# Fitting a minibinder to a nitroreductase surface

A surface that mixes greasy rings with charged loops asks two things of a binder: cover the nonpolar groups, and leave the charges with either a partner or access to water. This site, on a nitroreductase domain-containing protein from the Terrabacteria group, posed that problem with phenylalanines, tyrosines, an aspartate and several arginines.

The target sequence: MDVSQAINNRKSIRTYTGEPVTEAQLKAILKAANEAPVGMGKYDCYQLTVITEKELLKAIDANGAEFFGDPSLHPLYGAPTLILVSGKEEGNVPSANAAMIIHNMALEAVEQGVGQVDIYGAVAGLNQNGDLLARLHLPEGFKPYGGIAVGQTTETYSSREIPAERIAVSYLK

The starting design, a helical minibinder of 78 residues: GEVAEAAERLLEFIFDLGDDLDDPEEQEKARRLARRFVARYGPEAGITEEAVRAFYSDDFAEEIREFARALRRFLRRQ

The two are predicted to dock like this:
């Protein structure tokens, strides 16, 4: 599909079959992340962590539910894969760079026809749990800034009617 | 403090929710969390039970945004 279609069609998918994305689909998603712009070209300030280990996903999900104060929540929505974007604090605006990397992956997931949803709240919770954070084996000085959950879904992407002017535009002439 | 941290965590949940606001299951989760926040911290945050009752009105998207604005106003005073 063209880029405008992917942008229009993309919605958060919160229903997952439990079946992981294929190796080819994951490769395409990670390629999209690698091609994102990063300020000053400081790509070595960032790392992707692909988590498919079920017990670690369960622990991150439960920790996120605890962070939100409701153990019945599932902040990873049962998705079988979580991709974290971690970085050093010395990277200029690391949360902004992480968001660009994540959104590239989201659009590629739409092109691949797989489910995707941005994960920030569970990452905030993860950053407050030092024991769980240590299980990620991140390089020294790195912490996660955000993530994306991906997986097979029975939901489909289609053209969406988006209200015009959700973001105000001001012109200075 | 404890109330400011709880407000920040609730805003994180609302942020994650805001991409698609028409999912009834996600709406109910937001209502539950907001109700618990107001019951425990409402007086200190300056947010009343009326704000939570509004979530059951016709326009969930507008009501959740108004609630988020109230949380942000409280946090700015901290």
């Amino acid at each position: 599909m063209d880029v405008s279609q992917a942008i229009n069609n993309r919605k958060s998918i919160r229903t997952y079959t439990g079946e992981p994305v294929t190796e080819a689909q994951l490769k395409a998603i990670l390629k999209a992340a690698n091609e994102a712009p990063v300020g000053m070209g400081k790509y070595d300030c960032y790392q992707l962590t692909v988590i498919t280990e079920k017990e670690l996903l369960k622990a991150i999900d439960a920790n996120g539910a605890e962070f939100f104060g409701d153990p019945s929540l599932h902040p990873l929505y049962g998705a079988p894969t979580l991709i974290l974007v971690s970085g050093k604090e010395e990277g200029n605006v690391p949360s902004a760079n992480a968001a660009m990397i994540i959104h590239n992956m989201a659009l590629e997931a739409v092109e691949q026809g797989v489910g995707q949803v941005d994960i920030y709240g569970a990452v905030a919770g993860l950053n407050q749990n030092g024991d769980l954070l240590a299980r990620l084996h991140l390089p020294e000085g790195f912490k996660p800034y955000g993530g994306i959950a991906v997986g097979q879904t029975t939901e489909t992407y289609s053209s969406r009617e988006i209200p015009a002017e959700r973001i105000a535009v001001s012109y200075l002439k | 403090g404890e109330v400011a941290e709880a407000a920040e965590r609730l805003l994180e949940f609302i942020f994650d929710l805001g991409d698609d606001l028409d999912d009834p299951e996600e709406q109910e989760k937001a209502r539950r969390l907001a109700r618990r926040f107001v019951a425990r911290y409402g007086p200190e945050a300056g947010i009343t039970e009326e704000a939570v009752r509004a979530f059951y009105s016709d326009d969930f998207a507008e009501e959740i945004r108004e609630f988020a604005r109230a949380l942000r106003r409280f946090l700015r005073r901290q």

Each trial made one or two substitutions in the parent sequence, meaning the best binder up to that point, and was compared with it. Every structure and outcome here was computed, not measured.

## Trial 1: leucine 17 to isoleucine and lysine 29 to leucine

The predicted change in binding for leucine 17 to isoleucine with lysine 29 to leucine was a large decrease. In the parent, Leu17 in helix 1 grazed the target's Arg14, while Lys29 in helix 2 rested against its Leu73. The variant could not be placed reliably on the target, and neither substitution could be blamed individually.

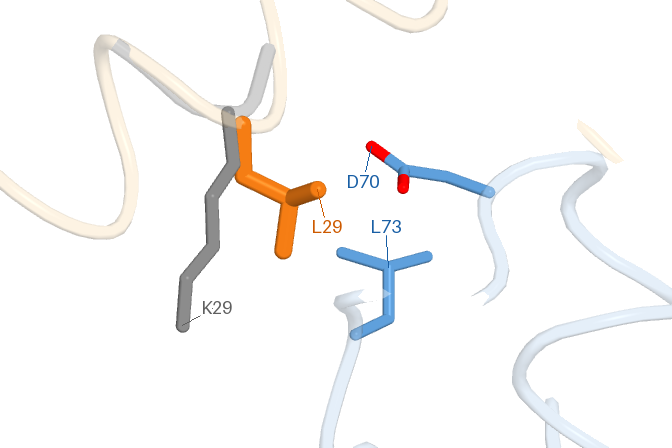
Lysine 29 to leucine, with the old side chain in gray, the new one in orange, and target residues Asp70 and Leu73 in blue. Each close-up shows one of several predicted models, with close polar atoms joined by dashes; the text follows the consensus of the predictions, so the two can differ.

## Trial 2: arginine 36 to lysine

As for arginine 36 to lysine, predicted binding was essentially unaffected. This helix 2 position traded a salt bridge with the target's Asp70 for a hydrogen bond to the backbone of its Gly69, and the binder's Arg32 lost its hydrogen bond to target Ser72. Keeping the positive charge may have cushioned the exchange. The parent sequence stayed.

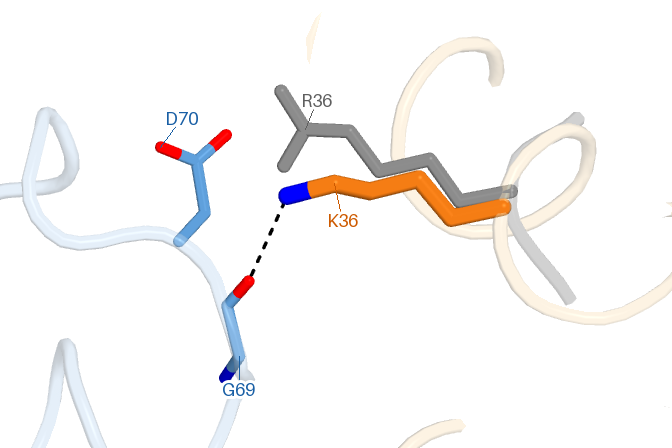
Arginine 36 to lysine, beside target residues Gly69 and Asp70.

## Trial 3: arginine 32 to phenylalanine

What arginine 32 to phenylalanine did was sharply reduce predicted binding. From helix 2, the arginine had formed a salt bridge with target Asp70 and a hydrogen bond with target Ser72. A phenyl ring can supply neither, which plausibly explains why no convincing complex emerged. Arginine was retained.

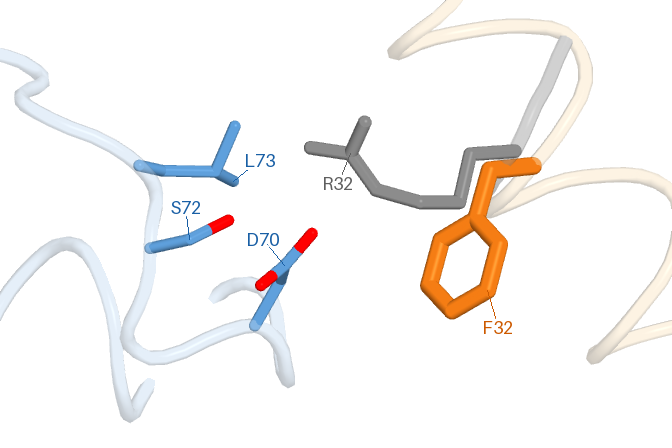
Arginine 32 to phenylalanine, with target residues Asp70, Ser72 and Leu73.

## Trial 4: glutamate 26 to isoleucine

Modelled affinity following glutamate 26 to isoleucine fell far below that of the parent sequence. Glu26, in helix 2, had lain against the target's Arg14, whereas the variant had no dependable bound arrangement. Removing a negative charge beside that arginine was a possible cause.

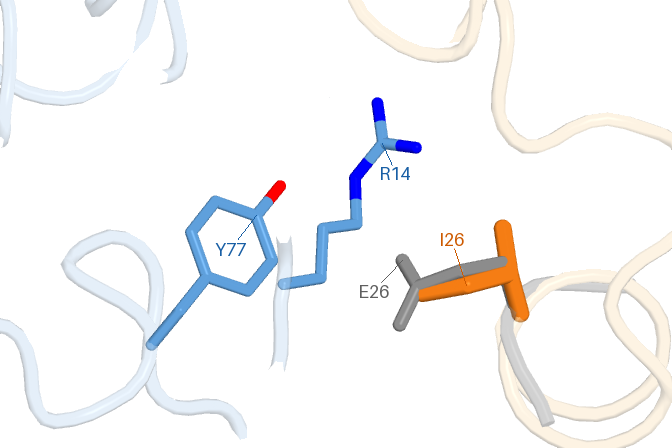
Glutamate 26 to isoleucine, overlaid on the parent's pose, with target residues Arg14 and Tyr77.

## Trial 5: glutamate 12 to leucine

For glutamate 12 to leucine, the computed change in binding was an increase. Both side chains reached from helix 1 to the target's Phe67, but nonpolar leucine probably suited the ring better than a carboxylate did. The binder's Arg9 also gained a hydrogen bond to that phenylalanine's backbone. Leu12 joined the parent sequence.

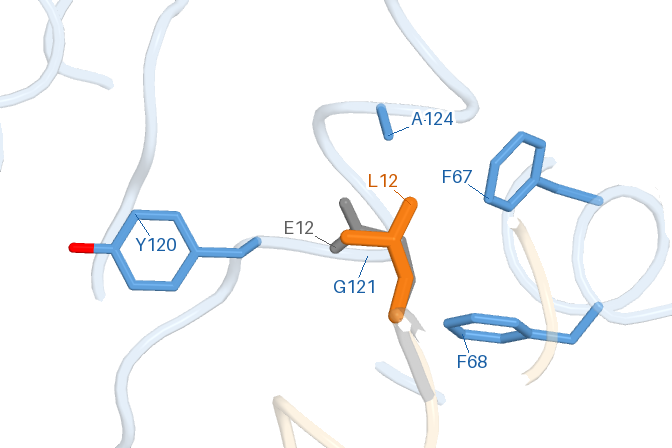
Glutamate 12 to leucine, among target residues Phe67, Phe68, Tyr120, Gly121 and Ala124.

## Trial 6: glutamate 26 to arginine

In the case of glutamate 26 to arginine, predicted binding suffered badly. The substitution reversed the charge of a side chain that had touched the target's Arg14. Repulsion was a reasonable suspect, although the variant's placement was too uncertain to show its contacts. Glutamate remained.

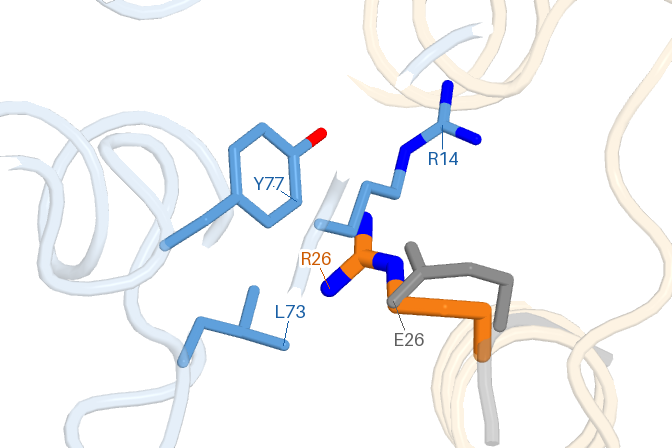
Glutamate 26 to arginine, with target residues Arg14, Leu73 and Tyr77.

## Trial 7: arginine 36 to lysine, alongside Leu12

What arginine 36 to lysine did in this parent was boost predicted binding, and it was carried forward. Lysine kept the salt bridge to target Asp70 while giving up arginine's packing there and its hydrogen bond to the target's Gly69 backbone. Elsewhere, the binder's Asp19 gained a salt bridge with target Arg166, which may have contributed. The same substitution had been neutral in trial 2, so its value appeared to depend on the surrounding sequence.

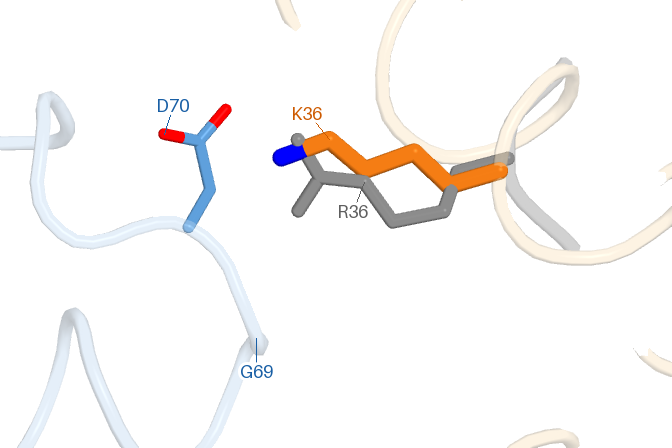
Arginine 36 to lysine, near target residues Gly69 and Asp70.

## Trial 8: glutamate 26 to tyrosine and lysine 36 to asparagine

Relative to the parent, expected affinity after glutamate 26 to tyrosine and lysine 36 to asparagine dropped steeply. Position 26 left the target's Arg14 for its Tyr77, and the shorter, neutral Asn36 lost the salt bridge to target Asp70. In the binder's loop, Asp19 lost its salt bridge to target Arg160, and Asp20 its polar links to target Ser12 and Arg14. A new hydrogen bond from binder Asp16 to the target's Tyr120 backbone evidently did not compensate. Each substitution's share of the damage was unclear.

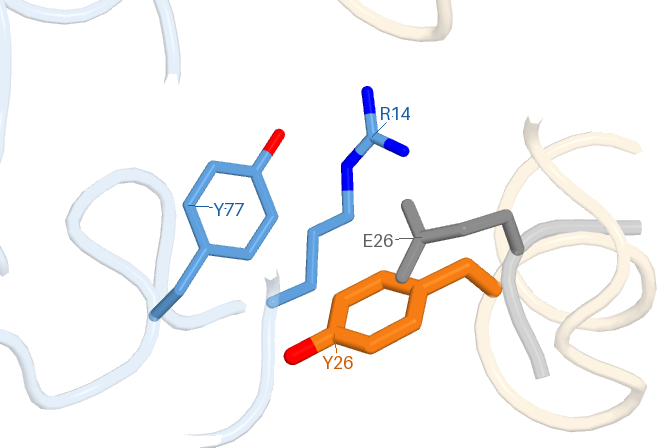
Glutamate 26 to tyrosine, with target residues Arg14 and Tyr77.

## Trial 9: arginine 9 to leucine

The predicted effect of arginine 9 to leucine was a large loss of binding. In helix 1, Arg9 had leaned on the target's Phe67 while hydrogen bonding to its backbone and to target Gln128. The variant found no reliable placement, perhaps because a leucine side chain offers packing but no hydrogen bonds.

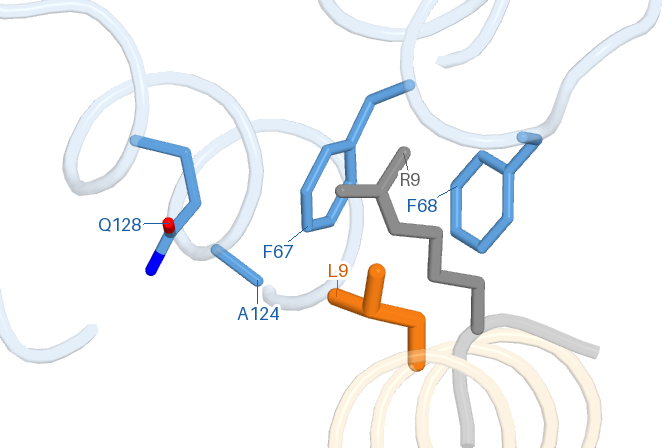
Arginine 9 to leucine, with target residues Phe67, Phe68, Ala124 and Gln128.

## Trial 10: leucine 12 to tyrosine

With leucine 12 to tyrosine, modelled binding was about the same. The larger ring touched target Gly121 and Ala124 as well as Phe67, and binder Asp16 gained a hydrogen bond to the target's Tyr120 backbone. However, binder Arg9 lost its bond to the Phe67 backbone, and binder Phe13 parted from target Leu73. Gains and losses may have cancelled, and leucine stayed.

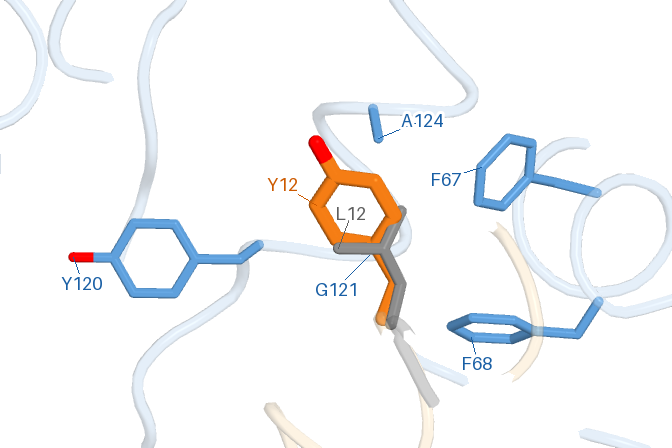
Leucine 12 to tyrosine, among target residues Phe67, Phe68, Tyr120, Gly121 and Ala124.

## Trial 11: phenylalanine 13 to isoleucine

What phenylalanine 13 to isoleucine did, basically, was cut predicted binding severely. This helix 1 ring had nestled against the target's Phe68 and Leu73, and without it the complex could not be modelled with confidence. Isoleucine is also hydrophobic, so the ring's size or flat shape probably mattered.

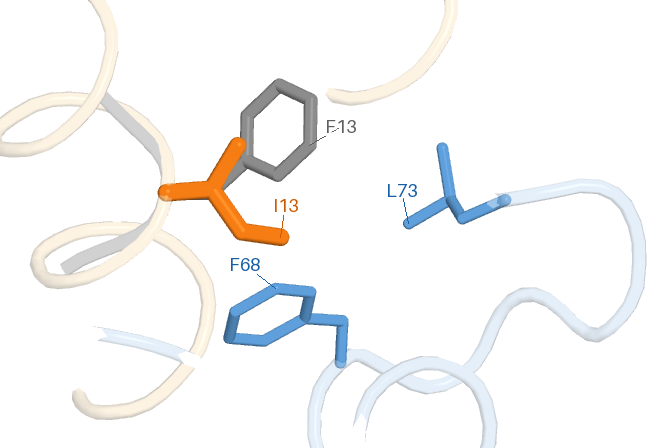
Phenylalanine 13 to isoleucine, beside target residues Phe68 and Leu73.

## Trial 12: phenylalanine 55 to leucine

Computed affinity following phenylalanine 55 to leucine rose above the parent's, and the substitution was kept. Neither residue at this helix 3 position made lasting contact with the target, so the contacts did not explain the gain.

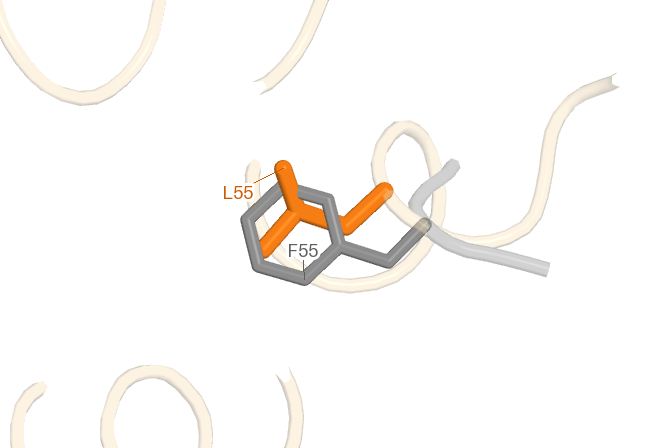
Phenylalanine 55 to leucine, with no target residue near enough to draw.

## Trial 13: glutamate 26 to methionine

For glutamate 26 to methionine, the predicted change in binding was a decrease. Methionine stayed against target Arg14 and also reached target Tyr77, while binder Asp19 swapped a salt bridge with the target's Arg166 for one with its Arg10. The added packing apparently could not replace the negative charge, and the variant was dropped.

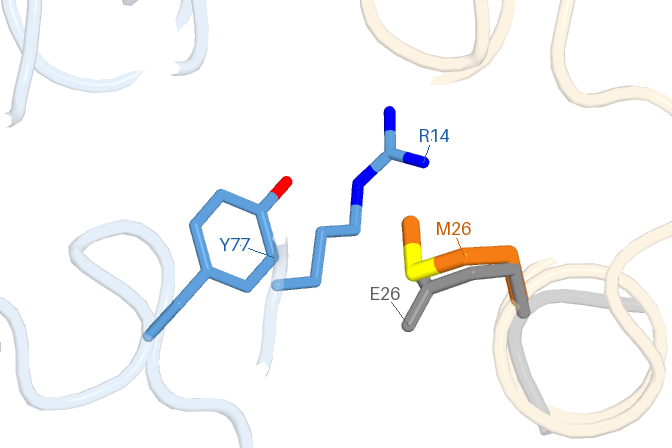
Glutamate 26 to methionine, with target residues Arg14 and Tyr77.

## Trial 14: glutamate 25 to aspartate

As for glutamate 25 to aspartate, expected binding hardly moved. The substitution shortened a helix 2 side chain while preserving its charge, and neither version engaged the target consistently. The parent sequence was unchanged.

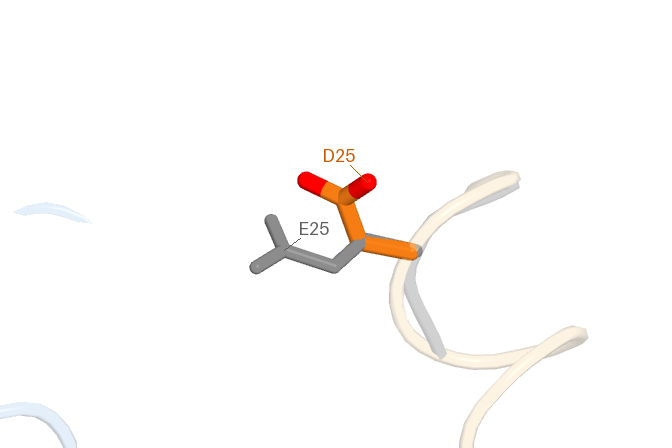
Glutamate 25 to aspartate, with no target residue in drawing range.

## Trial 15: phenylalanine 15 to glycine and glutamate 25 to aspartate

What phenylalanine 15 to glycine and glutamate 25 to aspartate did together was strengthen predicted binding, and both entered the parent sequence. Phe15 in helix 1 had rested on the target's Tyr120, whereas Gly15 had no stable target contact, and position 25 still had none. Since Asp25 alone had been neutral, the gain probably came from the glycine or from the combination. The contacts offered no reason why losing a ring should help.

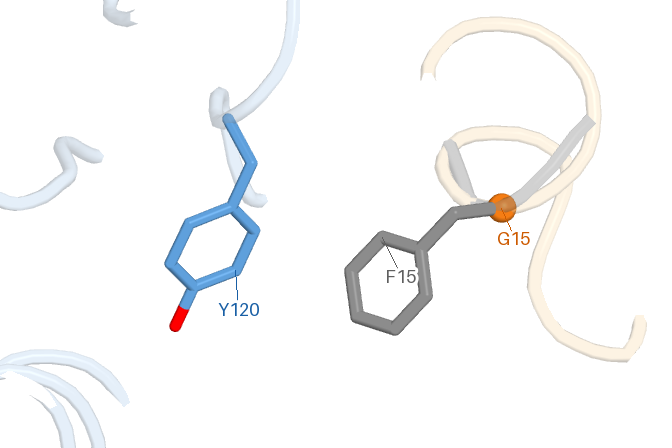
Phenylalanine 15 to glycine, beside target residue Tyr120.

## Trial 16: leucine 17 to isoleucine

Modelled affinity after leucine 17 to isoleucine held at about the parent's level, and leucine stayed. Both isomers only brushed the target's Arg14. This suggested that replacing Lys29 had caused the loss in trial 1, although the parent sequence had changed since then.

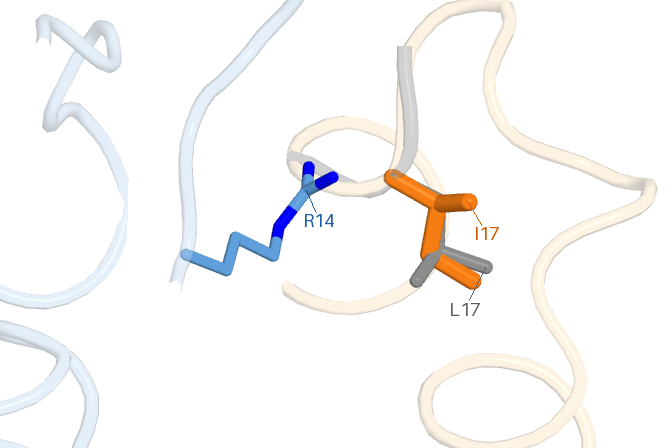
Leucine 17 to isoleucine, near target residue Arg14.

## Trial 17: glutamate 26 to isoleucine, in a later parent

The computed result of glutamate 26 to isoleucine was again a large decrease in binding. Isoleucine still lay against target Arg14, which gained a hydrogen bond from the binder's Leu17 backbone, and binder Asp16 settled against target Tyr120. But the binder's loop lost Asp19's salt bridge to target Arg166 and Asp20's hydrogen bond to target Ser12. The glutamate may have helped seat that loop.

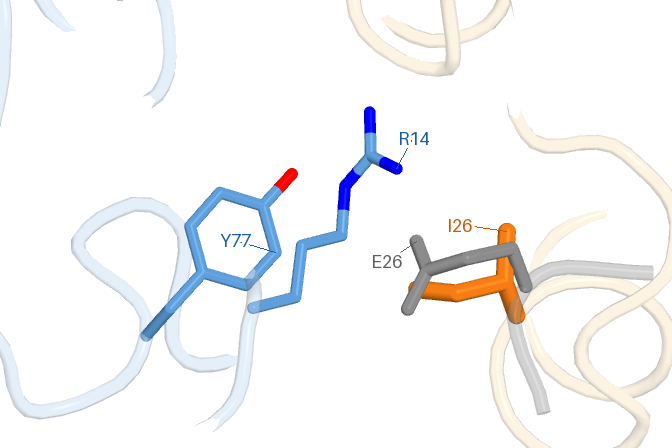
Glutamate 26 to isoleucine, with target residues Arg14 and Tyr77.

## Trial 18: aspartate 19 to asparagine and glutamate 26 to methionine

With aspartate 19 to asparagine and glutamate 26 to methionine, predicted binding suffered heavily. Asp19 had formed salt bridges with the target's Arg160 and Arg166, which neutral asparagine merely skimmed. Met26 touched target Tyr77 as well as Arg14, the binder's Leu17 backbone gained a hydrogen bond to that arginine, and binder Leu33 left target Leu73. Methionine alone had cost less in an earlier parent, suggesting that neutralizing position 19 added to the harm.

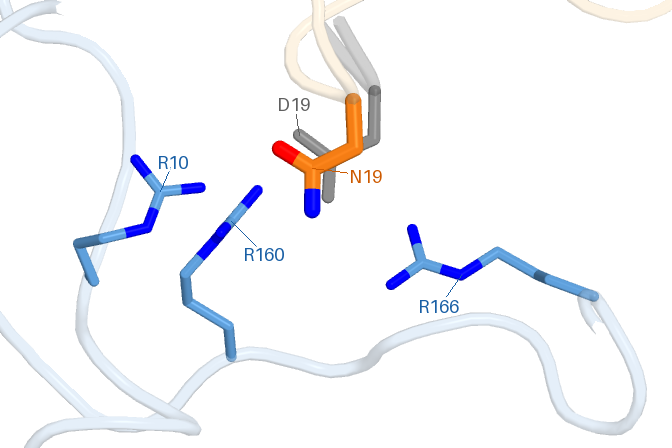
Aspartate 19 to asparagine, with target residues Arg10, Arg160 and Arg166.

## The best design and what the target favored

The best design came from trial 15. It combined glutamate 12 to leucine, phenylalanine 15 to glycine, glutamate 25 to aspartate, arginine 36 to lysine and phenylalanine 55 to leucine. It was predicted to bind far better than the starting design, through a confidently modelled interface.

Its sequence: GEVAEAAERLLLFIGDLGDDLDDPDEQEKARRLARKFVARYGPEAGITEEAVRALYSDDFAEEIREFARALRRFLRRQ

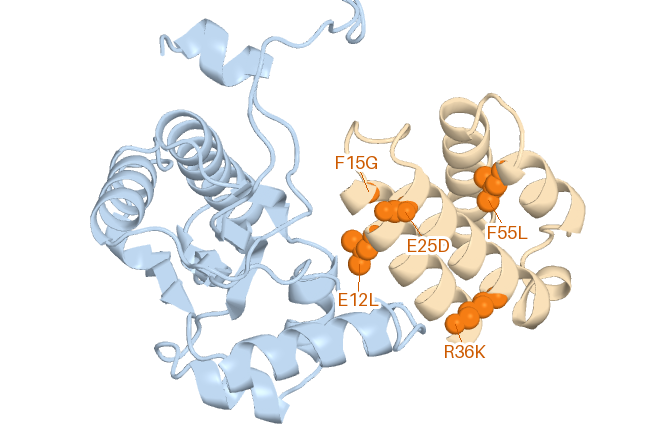
The final complex, with the target in pale blue, the binder in pale orange and side chains that differ from the start as orange spheres.

At the target's Phe67 and Phe68, the predictions favored an aromatic ring at binder position 13 and leucine over glutamate at 12, where tyrosine did about as well as leucine. Beside them, they favored an arginine at 9 that could both pack and hydrogen bond. Around the target's Asp70 and Leu73, they favored positive side chains on helix 2: Arg32, Lys36 and, less certainly, Lys29.

Facing the target's arginines, the predictions favored acidic binder residues, most clearly Glu26 and probably Asp19. The binder's Asp16 and Asp20 also made polar contacts but were never varied. Gly15 and Leu55 accompanied predicted gains that the contacts left unexplained.

The substitutions to avoid, by these predictions, were those that removed the acid at 26, traded Arg9 or Arg32 for a hydrophobic residue, or replaced the ring at 13 with a smaller branched chain. Touching more of the target was not enough, and matching its local chemistry appeared to count for more.